Target, a DUF4258 domain-containing protein from Pseudomonadota (possibly one domain of it): MNMTSHARTRQSQRAVPPLIVDWLDRYGTREADGRGAEIVYFNKQSKRTLERDAGKRVVDLLGQYFDAYLVVEDEKVITVGHRYKRVRRA

Starting design, an 89-residue minibinder: SSRSYRKFFERLLEIALEAQERSKGASEEIAEAVNELLQLILEFFRLIQEGSPRSEIRSIFEEIISIIKENFPGYSEAASKLYESFEAQ

Backbone model:
């Protein structure tokens, strides 16, 4: 992993565990951003594949992490973050 | 056999998420213990998925059990039973 990628990953990764980063890399859907990078995220298909390998219970219990994403450029993780604000009842 | 660790991961994760919910408003020390517990449980599963040696998986499992017993006494019996089950396989 490039040192620049490590620095950015460390800054964002406080809320995204290494397991989830690994799952994004392995199972995530990749979508070009039009500027030479890819956004990697979970969708219904990636979650179904993950459920098959890790179990539905595991995926259900870790629901708080599935809005995580990566920005990848030249096979390097540039950013790790969350796509949505969490909305709480009350 | 290859899935024998998943049940431990699921139960540990249930304990940690319940502890996280119950510790809202608790001391900073307890909040830090919950965060450490979650990080270790997720690392436990990562090691399992990588096919890491049992000795490495056992080491992190024992640390997880220790944190539960020291910081979350309501789960001490559950942690002891998990430890006994882990050692038996």
């Amino acid at each position: 992993m490039n040192m620049t990628s490590h620095a950015r990953t460390r800054q964002s990764q406080r809320a995204v565990p290494p397991l989830i980063v690994d799952w994004l890399d392995r199972y995530g859907t990749r979508e070009a951003d039009g500027r030479g990078a890819e956004i990697v995220y979970f969708n219904k298909q990636s979650k179904r594949t993950l459920e098959r390998d890790a179990g539905k219970r595991v995926v259900d219990l870790l629901g708080q992490y599935f809005d995580a994403y990566l920005v990848v450029e030249d096979e390097k993780v540039i950013t790790v973050g969350h796509r949505y604000k969490r909305v709480r009842r009350a | 056999s290859s899935r024998s660790y998943r049940k431990f991961f699921e139960r540990l994760l249930e304990i940690a998420l319940e502890a996280q919910e119950r510790s809202k408003g608790a001391s900073e020390e307890i909040a830090e213990a919950v965060n450490e517990l979650l990080q270790l449980i997720l690392e436990f599963f990562r090691l399992i998925q990588e096919g890491s040696p049992r000795s490495e998986i056992r080491s992190i499992f024992e640390e997880i059990i220790s944190i539960i017993k020291e910081n979350f006494p309501g789960y001490s019996e559950a942690a002891s039973k998990l430890y006994e089950s882990f050692e038996a396989q």

The site was mostly helical. It combined the target's nonpolar P17, L19, W23, A54, V58, L61 and L62 with nearby charged residues, including D22, R26, D53 and R57. The binder met it with two helices. Helix 1 lay along the target from D53 to L62, while helix 2 reached across P17, L19 and W23.

All structures, and every verdict on whether an edit strengthened, weakened or maintained binding, came from computation rather than measurement. Each mutant was made from the current lead, initially the starting design, and compared with it.

## Mutant 1: R46E

R46E reversed the charge of a helix 2 arginine that had rested against target L19. Predicted affinity decreased, and the edit was dropped. The glutamate formed a salt bridge with target R26 but also sat near the negative D22. The binder shifted, losing contacts that included the hydrogen bond from its Q49 to target W23. Repulsion from D22 may have outweighed the new ion pair.

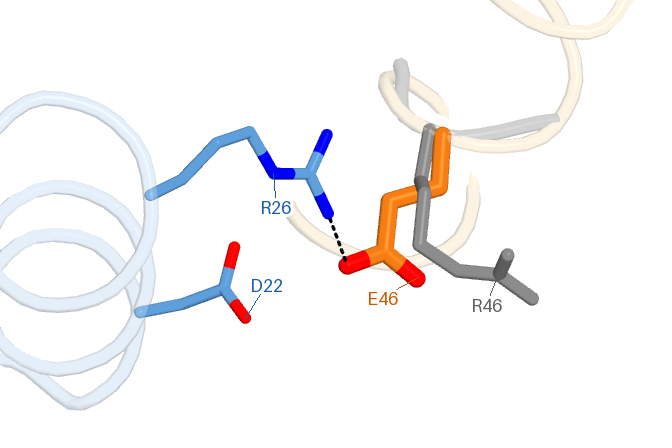
R46E near target D22 and R26, with the old binder overlaid on the new pose; in close-ups the old side chain is gray, the new one orange and target residues blue. Each close-up shows one of several predicted models, with close polar atoms joined by dashes; some don't hold up in repeat predictions, and the text doesn't count them.

## Mutant 2: Q49R

Binder Q49, the helix 2 residue hydrogen-bonded to target W23, became arginine. This mutant had lower predicted affinity and was set aside. R49 made a salt bridge with target D53, but the bond to W23 disappeared and the pose moved, separating binder L42 from target P17 and binder F45 from target L19. The charge pair probably did not repay the disturbed packing.

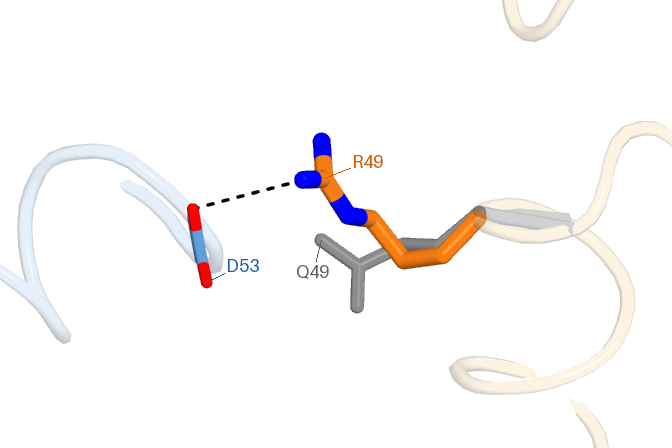
Q49R beside target D53, with the old binder overlaid on the new pose.

## Mutant 3: R6D

In helix 1, R6 hydrogen-bonded to the backbone of target D53 and A54 and lay against A54. Replacing it with aspartate was expected to hurt binding, so arginine stayed. The mutant could not be placed reliably on the target, leaving its contacts unknown. Aspartate is short and cannot donate hydrogen bonds to backbone carbonyls, and its charge might also have been repelled by target D53.

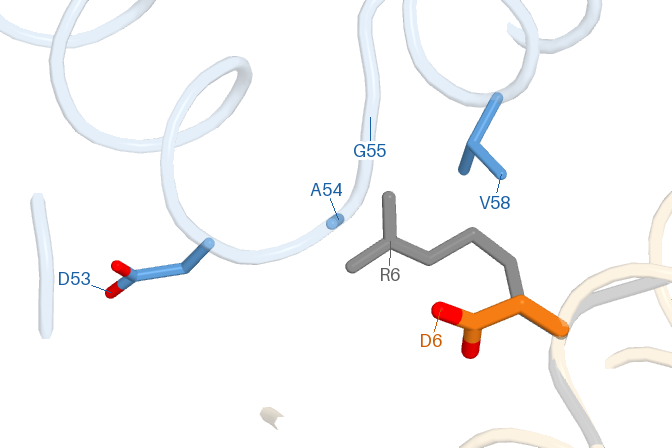
R6D near target D53, A54, G55 and V58, with the mutant overlaid on the earlier design's pose.

## Mutant 4: Y5M

Y5M replaced a helix 1 tyrosine that had no consistent contact with the target. Predicted affinity increased, and this mutant became the current lead. The methionine made no lasting contact either, although binder R46 gained a salt bridge with target D22. Any benefit was presumably indirect, since the contacts at position 5 did not explain it.

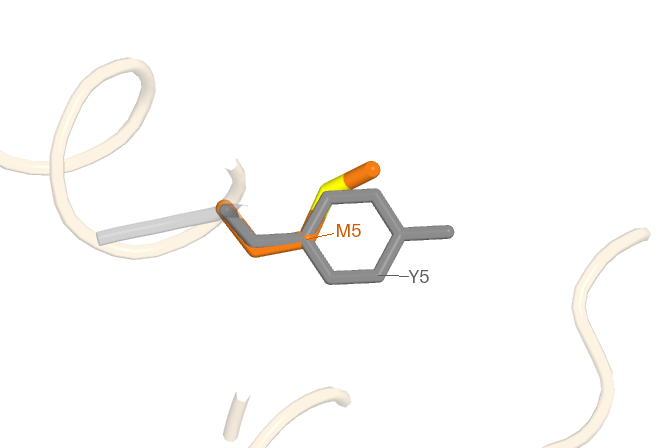
Y5M, with no target residue near enough to be drawn.

## Mutant 5: R6A

R6A shortened the arginine that bonded to the backbone of target D53 and A54 and now touched both A54 and V58. Predicted affinity fell, and the edit was not kept. Alanine no longer held any target contact. Because a neutral replacement also fared poorly, repulsion alone was unlikely to explain R6D. Both results pointed to the value of arginine's reach and hydrogen bonds.

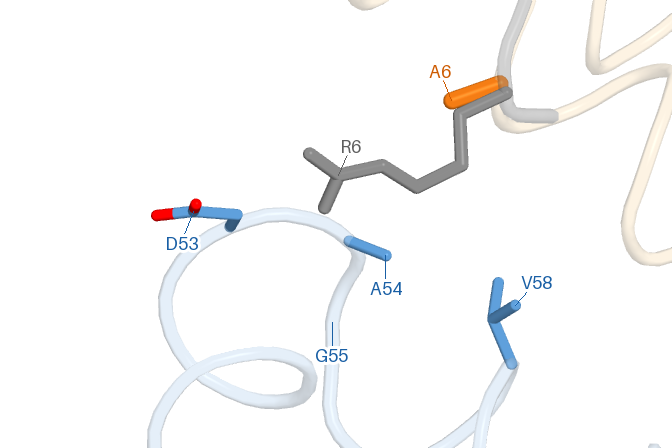
R6A with target D53, A54, G55 and V58.

## Mutant 6: L17Q

Binder L17, further along helix 1, packed against target L61 and was changed to glutamine. Predicted affinity was far lower, and the current lead stood. No trustworthy pose emerged for the mutant. A likely explanation was that a polar amide suited this leucine surface poorly, giving up water without finding hydrogen-bond partners in return.

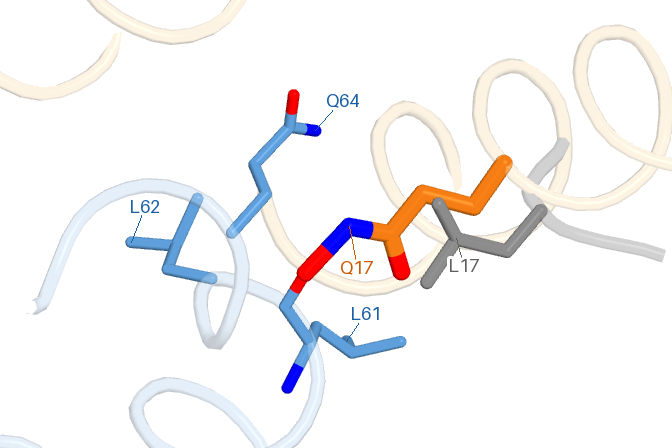
L17Q with target L61, L62 and Q64.

## Mutant 7: Q39M

Q39M put methionine in place of a helix 2 glutamine that had no stable target contact. Predicted affinity was essentially unchanged, so glutamine remained. M39 reached target V16 and P17, while binder R6 lost its packing against target A54 and binder E50 came near the like-charged target D22. These changes may have offset one another.

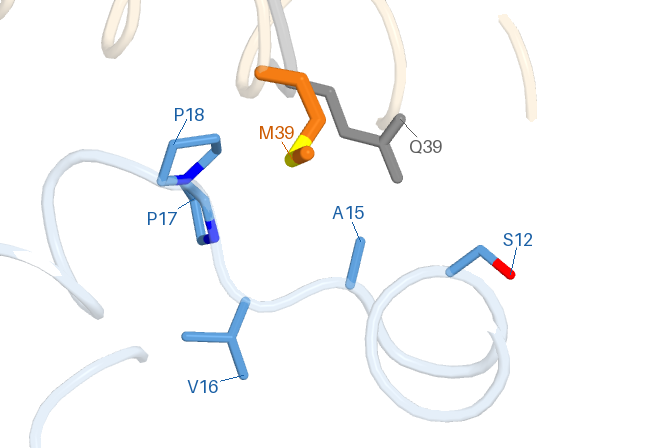
Q39M with target S12, A15, V16, P17 and P18.

## Mutant 8: L38W

L38 in helix 2 only grazed target Y65, and L38W gave it a much larger aromatic side chain. Predicted affinity rose, and the edit joined Y5M in the current lead.

The tryptophan lay against target P17, P18 and L19. The pose shifted, bringing binder F9 onto target W23, binder L13 onto V58 and binder L17 onto L62, although binder R6 lost its backbone bond to A54 and both R6 and E10 left target V58. Proline rings pack well against aromatic faces, and the broad indole probably covered a nonpolar patch that leucine had left unused.

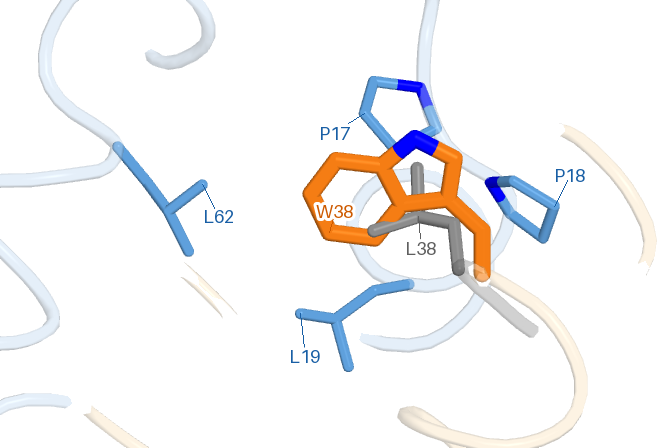
L38W with target P17, P18, L19 and L62, the old binder overlaid on the new pose.

## Mutant 9: L17F

Binder L17 now touched target L61 and L62, and L17F exchanged it for another nonpolar residue. The result was a large decrease in predicted affinity, and leucine was retained. Phenylalanine kept both partners and added target Y65, but binder L13 lost target L62, binder L42 lost L19 and binder Q39 lost P18. The rigid ring may have displaced its neighbors. Together with L17Q, this suggested that the position needed leucine's shape as well as its nonpolar character.

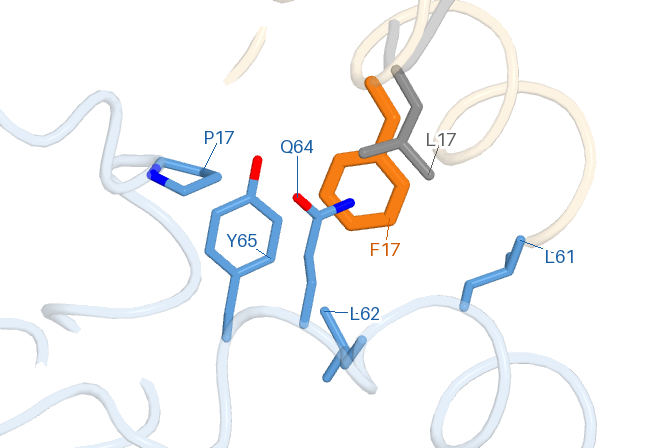
L17F with target P17, L61, L62, Q64 and Y65.

## Mutant 10: L13V

L13V removed one carbon from the helix 1 residue that packed against target V58 and L62. Predicted affinity was higher, making this mutant the current lead. Valine itself touched only L62, but binder E10 regained target V58, binder F45 reached D53, and binder Q20 hydrogen-bonded to the backbone of A15. The smaller side chain plausibly let the surrounding interface settle more closely onto the target.

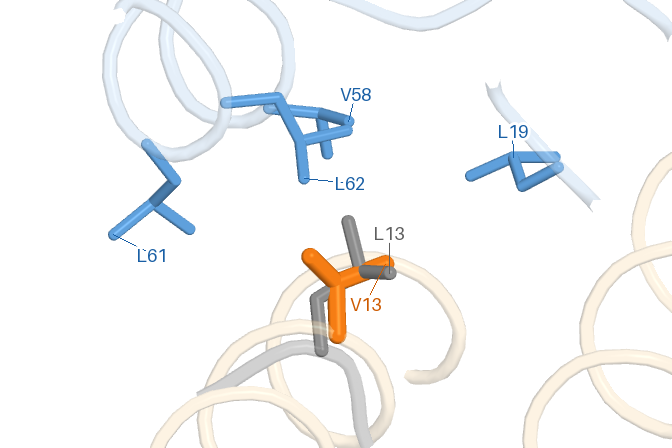
L13V with target L19, V58, L61 and L62.

## Mutant 11: F45H

Binder F45, in helix 2, sat against target W23, D53 and A54. Histidine in its place was expected to hurt binding and was not adopted. H45 retained only A54. Binder F9 also lost target W23, and binder Q49 lost a hydrogen bond to target D53. The smaller, more polar ring apparently could not span this part of the site.

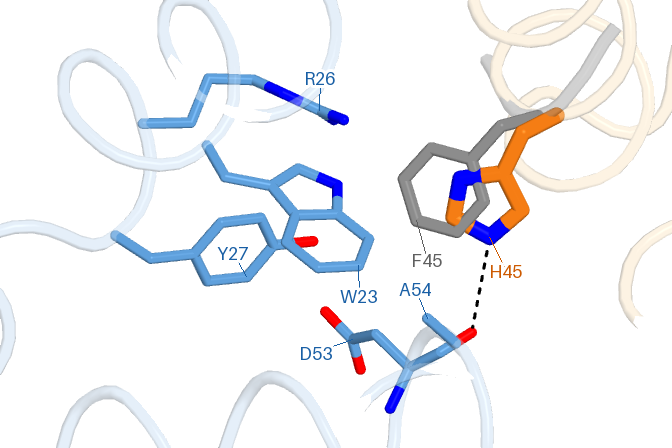
F45H with target W23, R26, Y27, D53 and A54.

## Mutant 12: N35D

N35D introduced a negative charge at a helix 2 position that lightly brushed target Q11 and P18. Predicted affinity held about level, and the current lead was unchanged. The aspartate just skimmed P18 and formed no salt bridge. Binder Q20 lost its bond to target A15, while binder F9 gained target L19. Position 35 seemed too peripheral for the charge to matter.

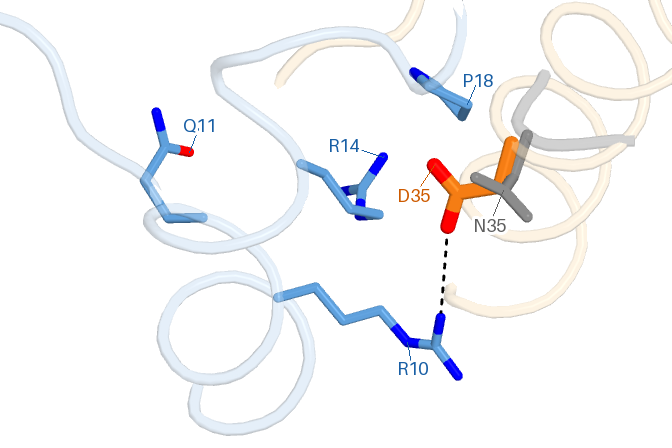
N35D with target R10, Q11, R14 and P18.

## Mutant 13: F45M

F45M replaced the ring that contacted target W23, D53 and A54 with a flexible nonpolar chain. Predicted affinity decreased, so phenylalanine stayed. Methionine touched target L19 and W23 but left D53 and A54. As with histidine, binder F9 parted from target W23 and binder Q49 lost its bond to D53. A full-sized, nonpolar ring therefore seemed to support the neighboring contacts as well as its own.

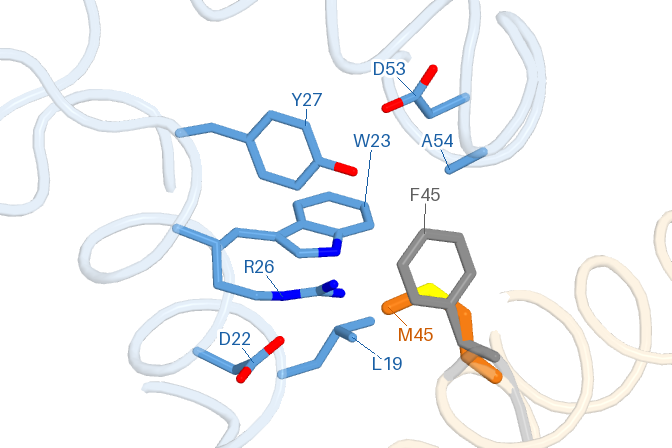
F45M with target L19, D22, W23, R26, Y27, D53 and A54.

## Mutant 14: E14Q

Binder E14 in helix 1 formed a salt bridge with target R57 and leaned on L61. Neutralizing it to glutamine made little difference to predicted affinity, and the edit was not carried forward. Q14 had only a faint contact with L61, but binder E10, one helical turn away, took over the salt bridge to R57. That exchange may have masked the loss.

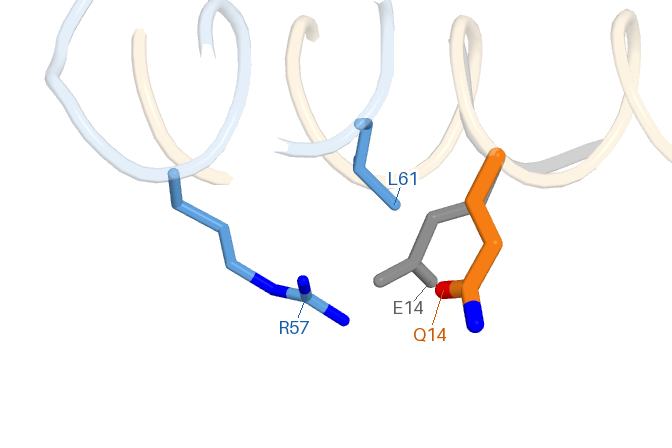
E14Q with target R57 and L61.

## Mutant 15: V13F

V13F greatly enlarged the binder valine that rested on target L62. Predicted affinity was lower, and valine was kept. The ring contacted target L19, W23, V58, L61 and L62, yet binder L17 lost L62 and binder Q39 lost P18. Despite its wider reach, phenylalanine probably acted as a wedge, gaining contacts at the expense of the overall fit.

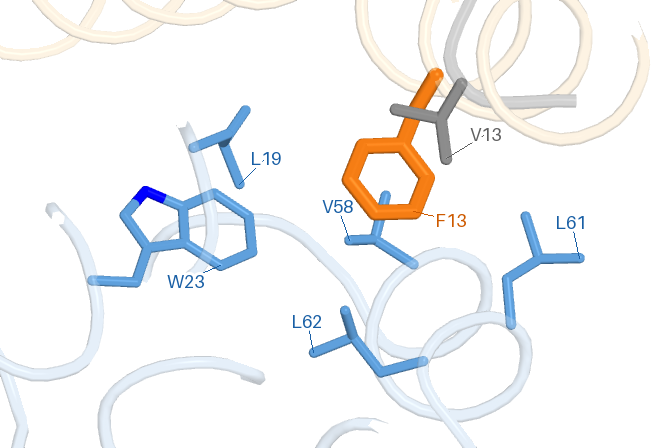
V13F with target L19, W23, V58, L61 and L62.

## Mutant 16: Q20M

Binder Q20 in helix 1 hydrogen-bonded to target Y65 and to the backbone of A15. With methionine there, predicted affinity stayed about the same, and the current lead was retained. M20 lost both bonds and only brushed target A15, P17 and Y65. The bonds may have been worth little because water could satisfy the same groups.

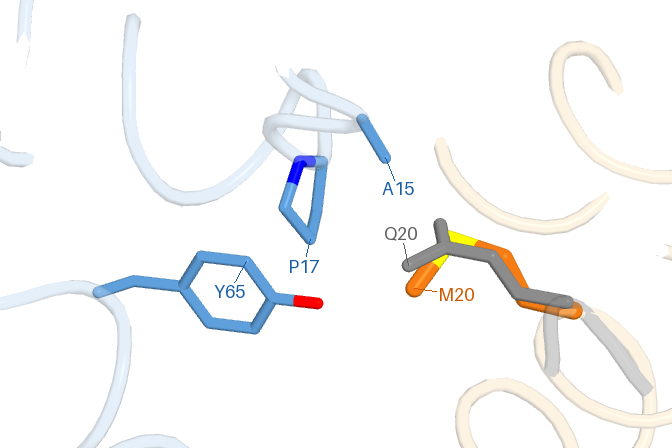
Q20M with target A15, P17 and Y65.

## Mutant 17: N35L

N35L made the binder residue that skirted target Q11 and P18 nonpolar. No clear change in predicted affinity followed, so asparagine remained. Leucine packed against P18, binder F9 reached target L19 and binder E10 paired with R57, while binder Q20 lost its bond to A15. With both aspartate and leucine tolerated, position 35 appeared to contribute little.

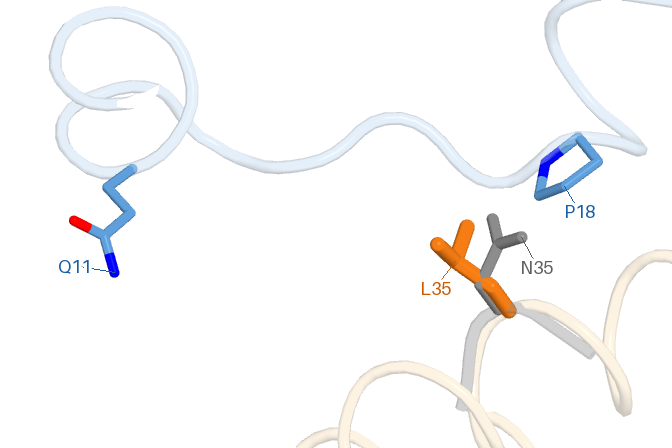
N35L with target Q11 and P18.

## Mutant 18: V13M

V13M substituted a longer, flexible side chain for the valine touching target L62. The edit was expected to hurt binding and was discarded. Methionine extended to target L19 and V58 while keeping L62, but binder Q39 again lost P18. Leucine, phenylalanine and methionine had each compared unfavorably with valine, suggesting limited room here even for a chain that could bend.

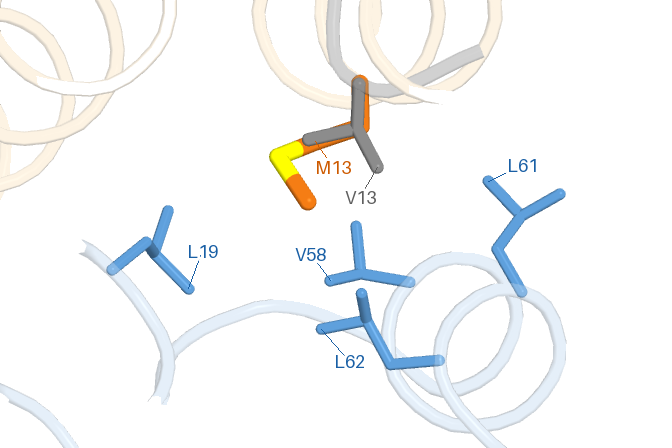
V13M with target L19, V58, L61 and L62.

## Mutant 19: R46Y

Binder R46 formed a salt bridge with target D22 but also lay close to the positive R26. Changing it to tyrosine roughly preserved predicted affinity, and arginine stayed. Y46 packed against both target residues and hydrogen-bonded to each. A neutral polar group could apparently replace the ion pair, which fitted the idea that the earlier glutamate had suffered from its negative charge.

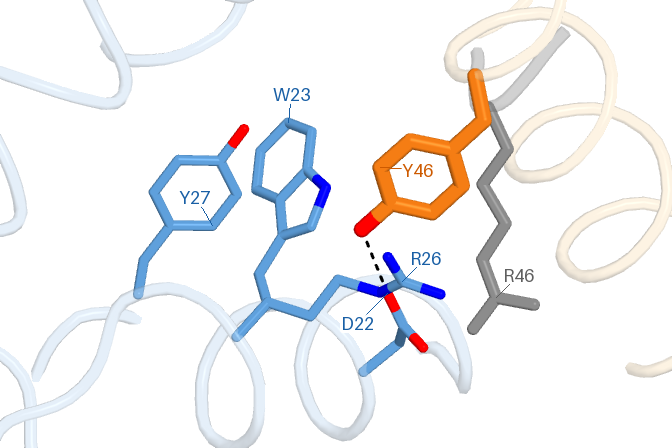
R46Y with target D22, W23, R26 and Y27.

## The resulting design

The best design overall was mutant 10, which combined Y5M, L38W and L13V. Its interface was modelled with confidence, and its predicted affinity was far higher than that of the starting design.

Final sequence: SSRSMRKFFERLVEIALEAQERSKGASEEIAEAVNELWQLILEFFRLIQEGSPRSEIRSIFEEIISIIKENFPGYSEAASKLYESFEAQ

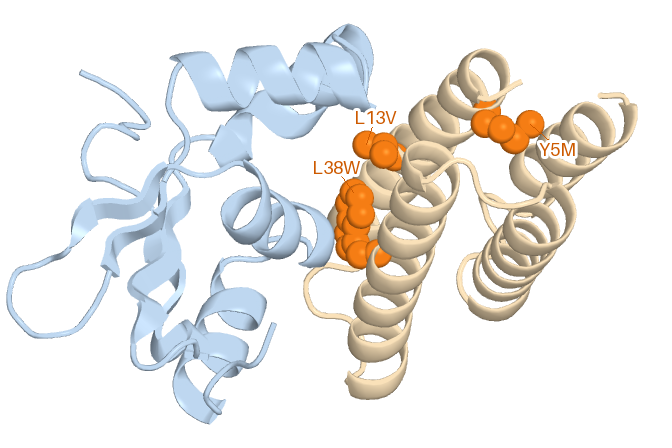
The final complex, with the target pale blue, the binder pale orange and side chains that differ from the start shown as orange spheres.

## What the target wants

The predictions favored a closely fitted nonpolar core. On binder helix 2, this meant a broad tryptophan at position 38 over target P17, P18 and L19, and phenylalanine at 45 against W23, D53 and A54. On helix 1, it meant a small valine at 13 against target L62 and leucine at 17 against L61 and L62. Binder F9, E10 and L42 also packed at the interface but were never edited.

Around that core, the predictions favored arginine at binder position 6, bonding to the target backbone at R52 and D53, and glutamine at 49, which ended up bonded to target Y27 and D53. Methionine was preferred to tyrosine at 5 for reasons that remained unclear. Positions 14, 20, 35 and 39 tolerated the edits tried, and 46 accepted arginine or tyrosine.

The predictions argued against larger side chains at binder position 13, glutamine or phenylalanine at 17, and histidine or methionine at 45. They also disfavored short residues at 6, glutamate at 46 and arginine at 49. A new salt bridge or wider contact was not enough to raise predicted affinity when the surrounding fit suffered.